Client: The binder covers a patch of helices, strands and loops on a nuclear transport factor 2 family protein.

Target: MIQNSVPHYMGNLAASLPKIECVKGFIKAIWNENNHTEISNFLHDDFTDHSLPFTSLQGKAGLLIYLKELAKKVYHNTEILELSTLDELVICKIRIVTKLLGDKGNESIRPEIIDGYRDFRMSDGKIIGHWENDLRGGY

Starting binder: MKKKKGSKSKKKIIKELEEKKKITEALDEIYEEEMEEVEKEIKKAKKGTKRYKQLRRRRLHLRFIDVNLEAEIEMLEIQIEELMSQ

Co-folded model of the target and the binder:
């Protein structure tokens, strides 16, 4: 049996920076700050959000509708805990702080924390694919 | 060589979208009822217990399901309206 050391591919850091900044900007501007007018600065025209359960929601327009509905019902803020790259993938370990909106009688309840991963496939310096992985425990 | 045109008529497409919307609305009502039941159970549960934490997590999960369903309904409404305006 031949034992090989498995390279930990981090890529050339300089070549990774535009991808990293794009993903960070997407999470900050689009998810956290609801600055939806800038979405095409981050998302490729052929973008598909594989994390959304209905095919009709998986494009740019569907994602914006989803985020608009989410903002009515849930305060949320995503923190990137760790970020790594592999070729055209950007893999983010994240923490989402959530508070349910509209329940005035339960304002003493602590926020709910969701840990997990958001993964991105990049093309032409923009995000072309998005996946969520196990937002309940990090599978 | 024949080009196959697989497009459905606009009227048939609208009917299919309306049926999908009707099903999605029925699911939304079911989950809204479940959210109301979970909220009642949260008010009964003693804060700090395992049951209270489990119920809060269930409520959060149901809220995300509800958001997905309501976003889908809105998207279907937009698609239908666009087809009807053509």
């Amino acid at each position: 049996m031949i034992q090989n050391s498995v390279p930990h591919y981090m890529g050339n850091l300089a070549a990774s920076l535009p991808k990293i900044e794009c993903v960070k900007g997407f999470i900050k501007a689009i998810w956290n700050e609801n600055n939806h007018t800038e979405i095409s600065n981050f998302l490729h025209d052929d973008f598909t959000d594989h994390s959304l359960p209905f095919t009709s929601l998986q494009g740019k327009a569907g994602l914006l509708i989803y985020l608009k509905e989410l903002a009515k019902k849930v305060y949320h803020n995503t923190e990137i805990l760790e970020l790594s790259t592999l070729d055209e993938l950007v893999i983010c370990k994240i923490r989402i702080v959530t508070k349910l909106l509209g329940d005035k009688g339960n304002e003493s309840i602590r926020p709910e924390i969701i840990d997990g991963y958001r993964d991105f496939r990049m093309s032409d310096g923009k995000i072309i694919g998005h996946w969520e992985n196990d937002l309940r425990g990090g599978y | 060589m024949k080009k196959k045109k697989g497009s459905k008529s606009k009227k048939k497409i609208i009917k299919e979208l309306e049926e999908k919307k009707k099903i999605t609305e029925a699911l939304d009502e079911i989950y809204e009822e479940e959210m109301e039941e979970v909220e009642k159970e949260i008010k009964k549960a003693k804060k700090g217990t395992k049951r209270y934490k489990q119920l809060r997590r269930r409520r959060l999960h149901l809220r995300f399901i509800d958001v997905n369903l309501e976003a889908e309904i809105e998207m279907l409404e937009i698609q239908i309206e666009e087809l009807m305006s053509q």

Consultant: Every structure and ranking here is computed, with nothing measured experimentally. Each variant is compared with the parent, the best design so far.

Client: What about E to K at position 39 and M to H at position 75? Binder E39 grazes target N106, while M75 rests on target S56, L57 and I65.

Consultant: That ranks far worse. H75 keeps those neighbors and K39 pairs with target D103. Polar histidine may suit this greasy patch poorly, though neither mutation is isolated.

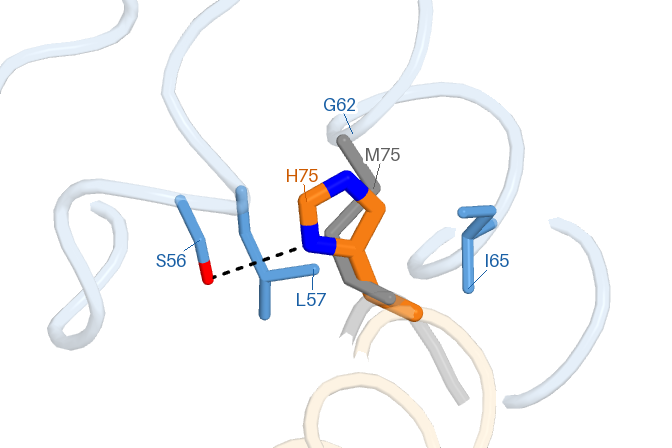
M to H at position 75 near target S56, L57 and I65, with the old side chain gray, the new orange and the target blue. Each close-up shows one of several predicted models, with close polar atoms joined by dashes; only those that persist from model to model count as bonds in the text.

Client: And E to Y at position 39 with E to K at position 72? E72 touches target F54 and hydrogen-bonds to target S56.

Consultant: It ranks far worse, with no reliable placement of the binder. Losing that hydrogen bond could contribute.

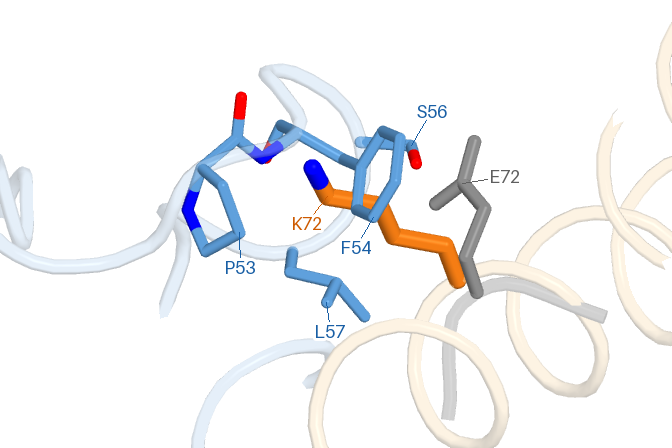
E to K at position 72, overlaid on the parent's pose near target F54 and S56.

Client: Take A to R at position 71 and E to G at position 74. A71 nestles among target L57, I65, Y66 and E69; E74 touches target I65 and pairs with target K68.

Consultant: The variant ranks far worse and its pose is uncertain. Arginine probably overfills the space, and glycine may weaken the helix.

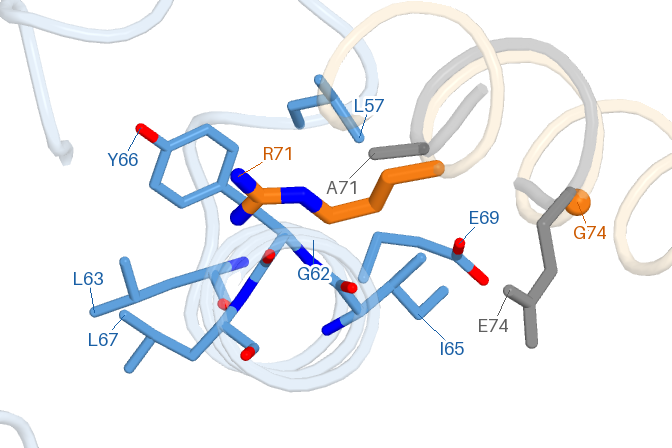
A to R at position 71 and E to G at position 74, overlaid on the parent's pose near target I65 and Y66.

Client: What of L to D at position 60 and V to D at position 67? L60 meets target E112 and I114, and V67 meets target Y66, E69, L70 and K73.

Consultant: Together they rank far worse, leaving no dependable pose. Burying acids near target glutamates is likely costly.

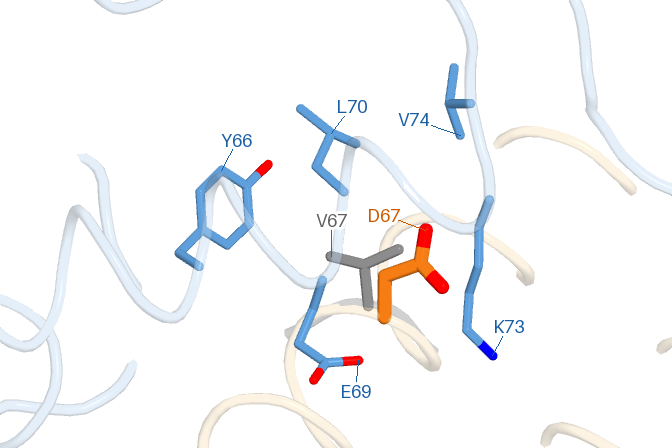
V to D at position 67, overlaid on the parent's pose near target E69 and L70.

Client: And R to H at position 56 with Q to M at position 79? R56 bonds to target E112 and the backbone of target R110; Q79 grazes target S56.

Consultant: This ranks worse. H56 leans on target I109 and M79 on target S56, perhaps too little to replace arginine's bonds.

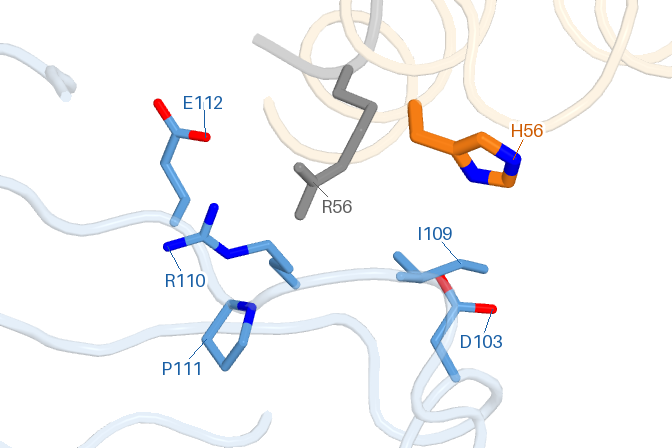
R to H at position 56 near target I109, R110 and E112.

Client: Consider R to D at position 57, L to F at position 60, E to V at position 72 and M to W at position 75. R57 only skims target E112 and its surroundings.

Consultant: The set ranks far worse, without a trustworthy pose. Aromatic crowding or losing binder E72 could be responsible.

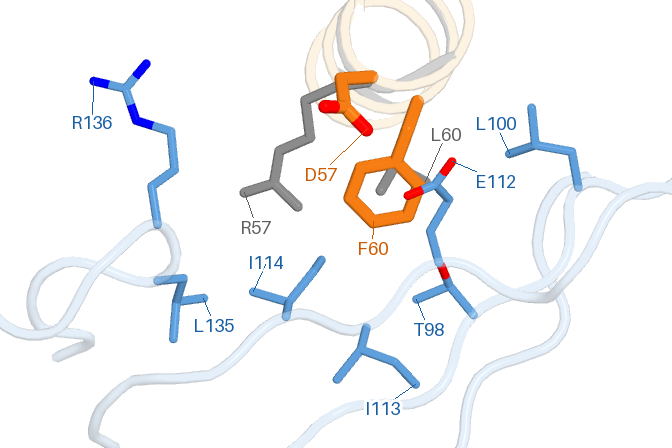
L to F at position 60 and R to D at position 57, overlaid on the parent's pose near target E112 and I114.

Client: How about F to H at position 64 and I to L at position 78? F64 lies against target L70 and I114; I78 brushes target I65.

Consultant: They rank far worse. L78 stays peripheral, while H64 only grazes target Y66, L70 and V74, suggesting lost hydrophobic packing.

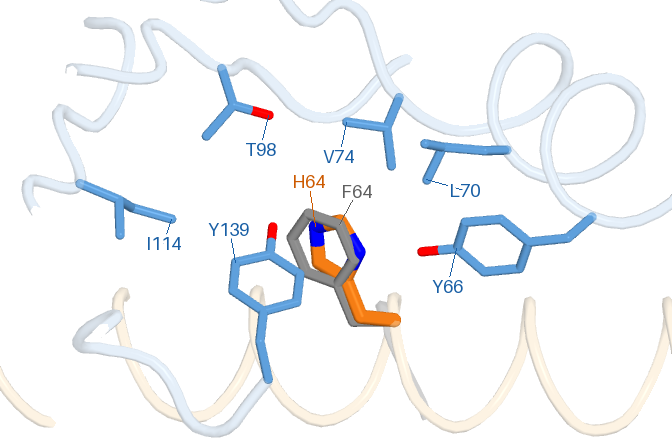
F to H at position 64 near target L70 and I114.

Client: And E to N at position 72 with M to Y at position 75, both beside target S56?

Consultant: That pair ranks far worse. The binder's placement is uncertain, so contacts cannot explain why.

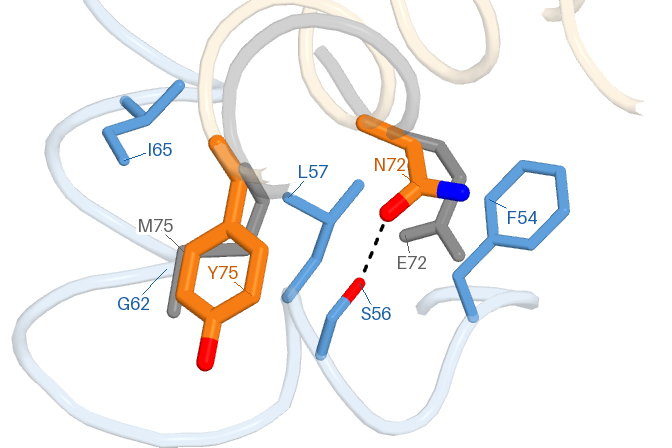
M to Y at position 75 and E to N at position 72 near target F54, S56 and I65.

Client: What about R to D at position 63 and Q to N at position 79? R63 touches target K73 and L100 and hydrogen-bonds to the target backbone at K73 and L101.

Consultant: The ranking is about level, so the parent stays. D63 still touches target L100, and N79 grazes target S56. Those backbone bonds appear dispensable.

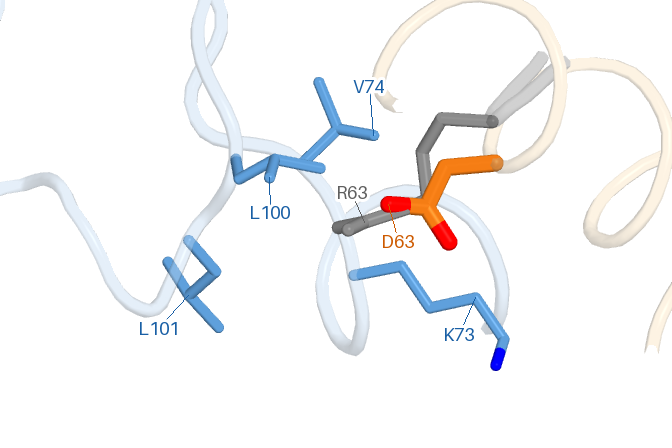
R to D at position 63 near target K73 and L100.

Client: Take E to Q at position 70 and E to I at position 72. Binder E70 pairs with target K73 but lies near like-charged target E69.

Consultant: It ranks far worse, with no convincing pose. Removing both acids may sacrifice their bonds to target K73 and S56.

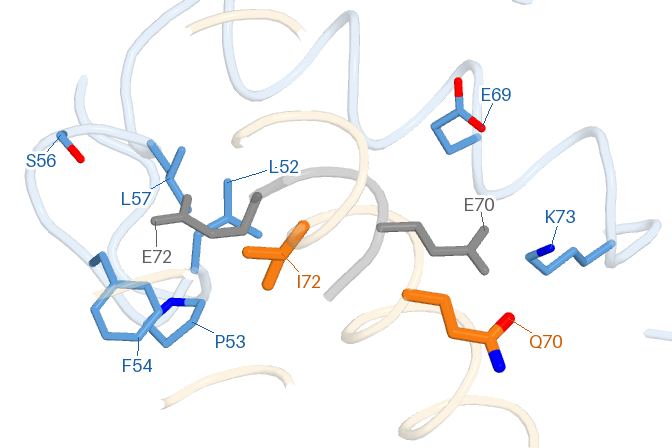
E to I at position 72 and E to Q at position 70 near target S56 and K73.

Client: And R to K at position 57, which skims target E112, with E to D at position 70, beside target K73?

Consultant: This ranks better and becomes the parent. D70 keeps the salt bridge and now rests against target E69; K57 brushes target G137 and G138. These small shifts leave the gain unexplained.

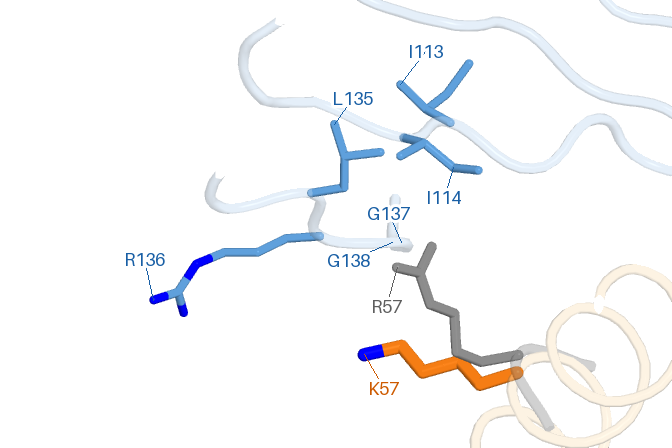
R to K at position 57 near target G137 and G138.

Client: Consider E to D at position 39, K to R at position 53, R to Y at position 56 and E to D at position 72. The first two lack steady contacts; the others bond to target E112 and S56, respectively.

Consultant: The variant ranks far worse. Y56 gains hydrogen bonds to target L100 and D103, but R53 approaches like-charged target R110 and D72 loses target F54. Either might hurt.

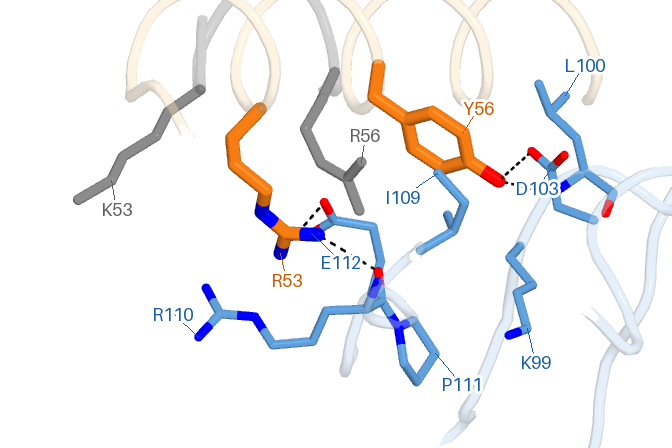
R to Y at position 56 and K to R at position 53 near target D103 and R110.

Client: What of Y to W at position 52, H to R at position 61, R to V at position 63 and N to L at position 68? The first two lack steady contacts; R63 meets target K73 and L100, and N68 meets target P53 and Y66.

Consultant: All four carry forward, since the variant ranks better. W52 and R61 stay off the interface, while V63 and L68 keep those partners, plausibly as better hydrophobic matches.

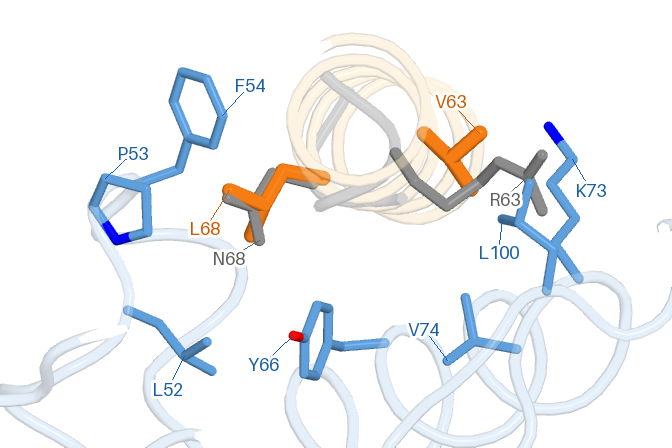
N to L at position 68 and R to V at position 63 near target P53, Y66 and L100.

Client: And A to F at position 71, against target I65 and Y66, with L to A at position 76, which grazes target S56?

Consultant: That ranks far worse and has no reliable pose. Phenylalanine probably cannot fit where alanine sits.

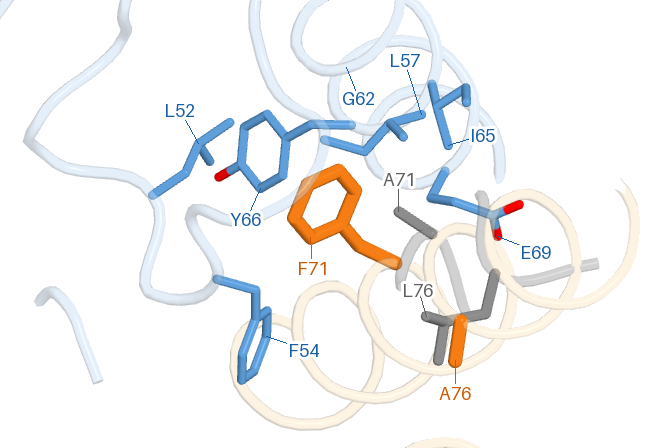
A to F at position 71 and L to A at position 76, with target L57, I65 and Y66.

Client: Take W to Y at position 52, R to V at position 59, D to N at position 66 and L to K at position 68. R59 touches target L100 and pairs with target D103; D66 pairs with target K73.

Consultant: It roughly ties, and the parent stays. V59 only brushes target L100, but N66 hydrogen-bonds to target K73 and K68 still meets target P53 and Y66, which may suffice.

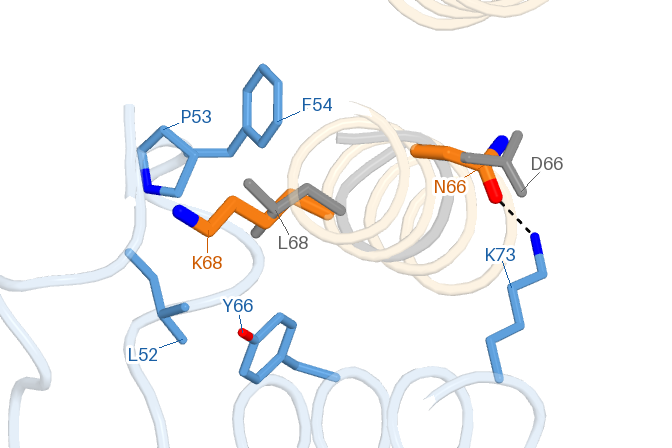
L to K at position 68 and D to N at position 66 near target P53, Y66 and K73.

Client: How about R to M at position 56, L to I at position 60, E to D at position 72 and M to E at position 75? R56 now pairs with target D103, and L60 touches target L100 and E112.

Consultant: These rank far worse. M56 loses the salt bridge and E75 loses target L57 and A61, possible costs even though D72 keeps target F54 and S56.

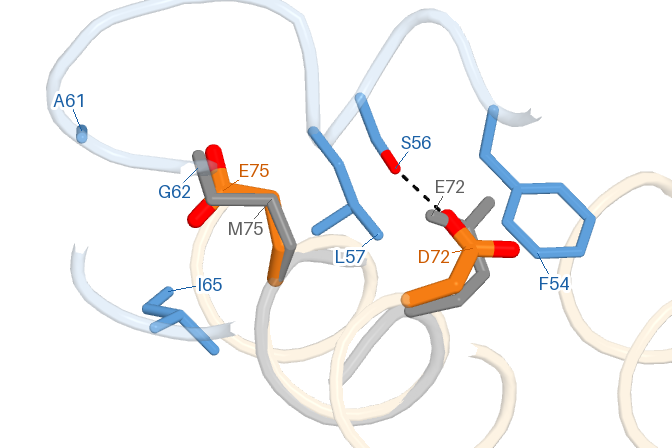
M to E at position 75 and E to D at position 72 near target S56, L57 and I65.

Client: And E to I at position 74 with M to A at position 75? E74 pairs with target K68 near target E69; M75 covers target S56, L57, A61 and I65.

Consultant: The pair ranks better and is kept. I74 lies against target I65 and E69, A75 makes little contact, and binder Q79 hydrogen-bonds to target S56. Relieved charge repulsion may outweigh the lost salt bridge.

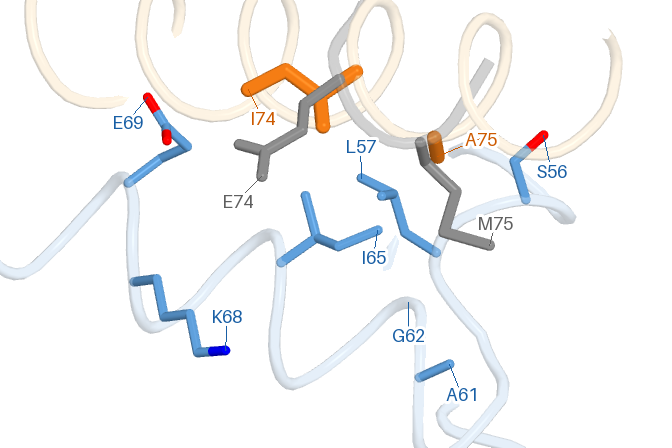
M to A at position 75 and E to I at position 74 near target I65, K68 and E69.

Client: Consider L to G at position 69, A to K at position 71, E to S at position 72 and Q to L at position 79. L69 and E72 both rest on target F54.

Consultant: It ranks far worse. The binder shifts, K71 pairs with target E69, S72 only grazes target F54, and G69 and L79 lack steady contacts. Lysine's bulk may displace the helix.

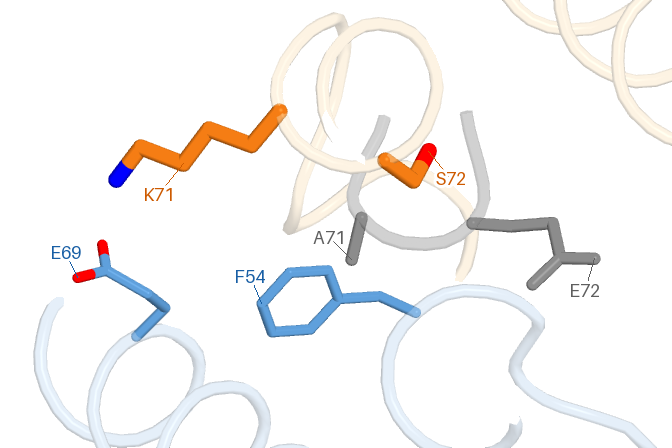
A to K at position 71 and E to S at position 72 near target F54 and E69, with the parent overlaid on the new pose.

Client: Which design is best overall?

Consultant: The parent carrying I74 and A75, which ranks far better than the start and has a confidently predicted interface. It also retains W52, K57, R61, V63, L68 and D70.

Final binder: MKKKKGSKSKKKIIKELEEKKKITEALDEIYEEEMEEVEKEIKKAKKGTKRWKQLRKRRLRLVFIDVLLDAEIIALEIQIEELMSQ

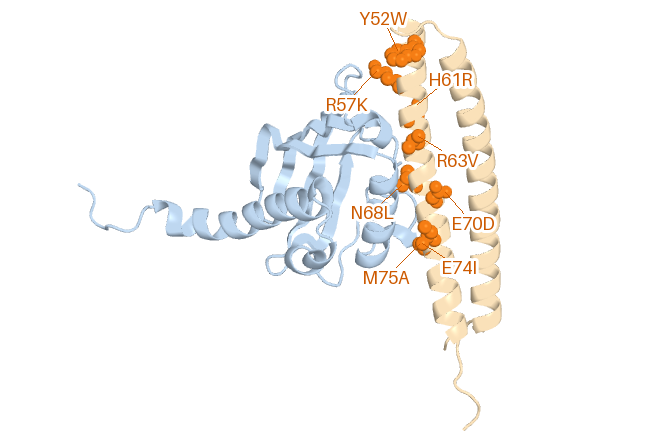
The final complex, with the target pale blue, the binder pale orange and changed side chains as orange spheres.

Client: What does this target want from a binder?

Consultant: The predictions favor a hydrophobic face on the binder's second helix: L60 against target L100, F64 and V67 around target L70, L68 by target P53, I74 on target I65, and tiny A71 between target L57 and Y66. Around it, they favor R56 pairing with a target acid, an acid at position 70 facing target K73, and E72 meeting target F54 and S56. Binder positions 63 and 68 seem tolerant.

They disfavor bulk at 71, polar replacements at 60, 64 and 67, and rings or an acid at 75. Every variant replacing E72 ranks far worse. Because the mutations always come in groups, each of these preferences remains an inference.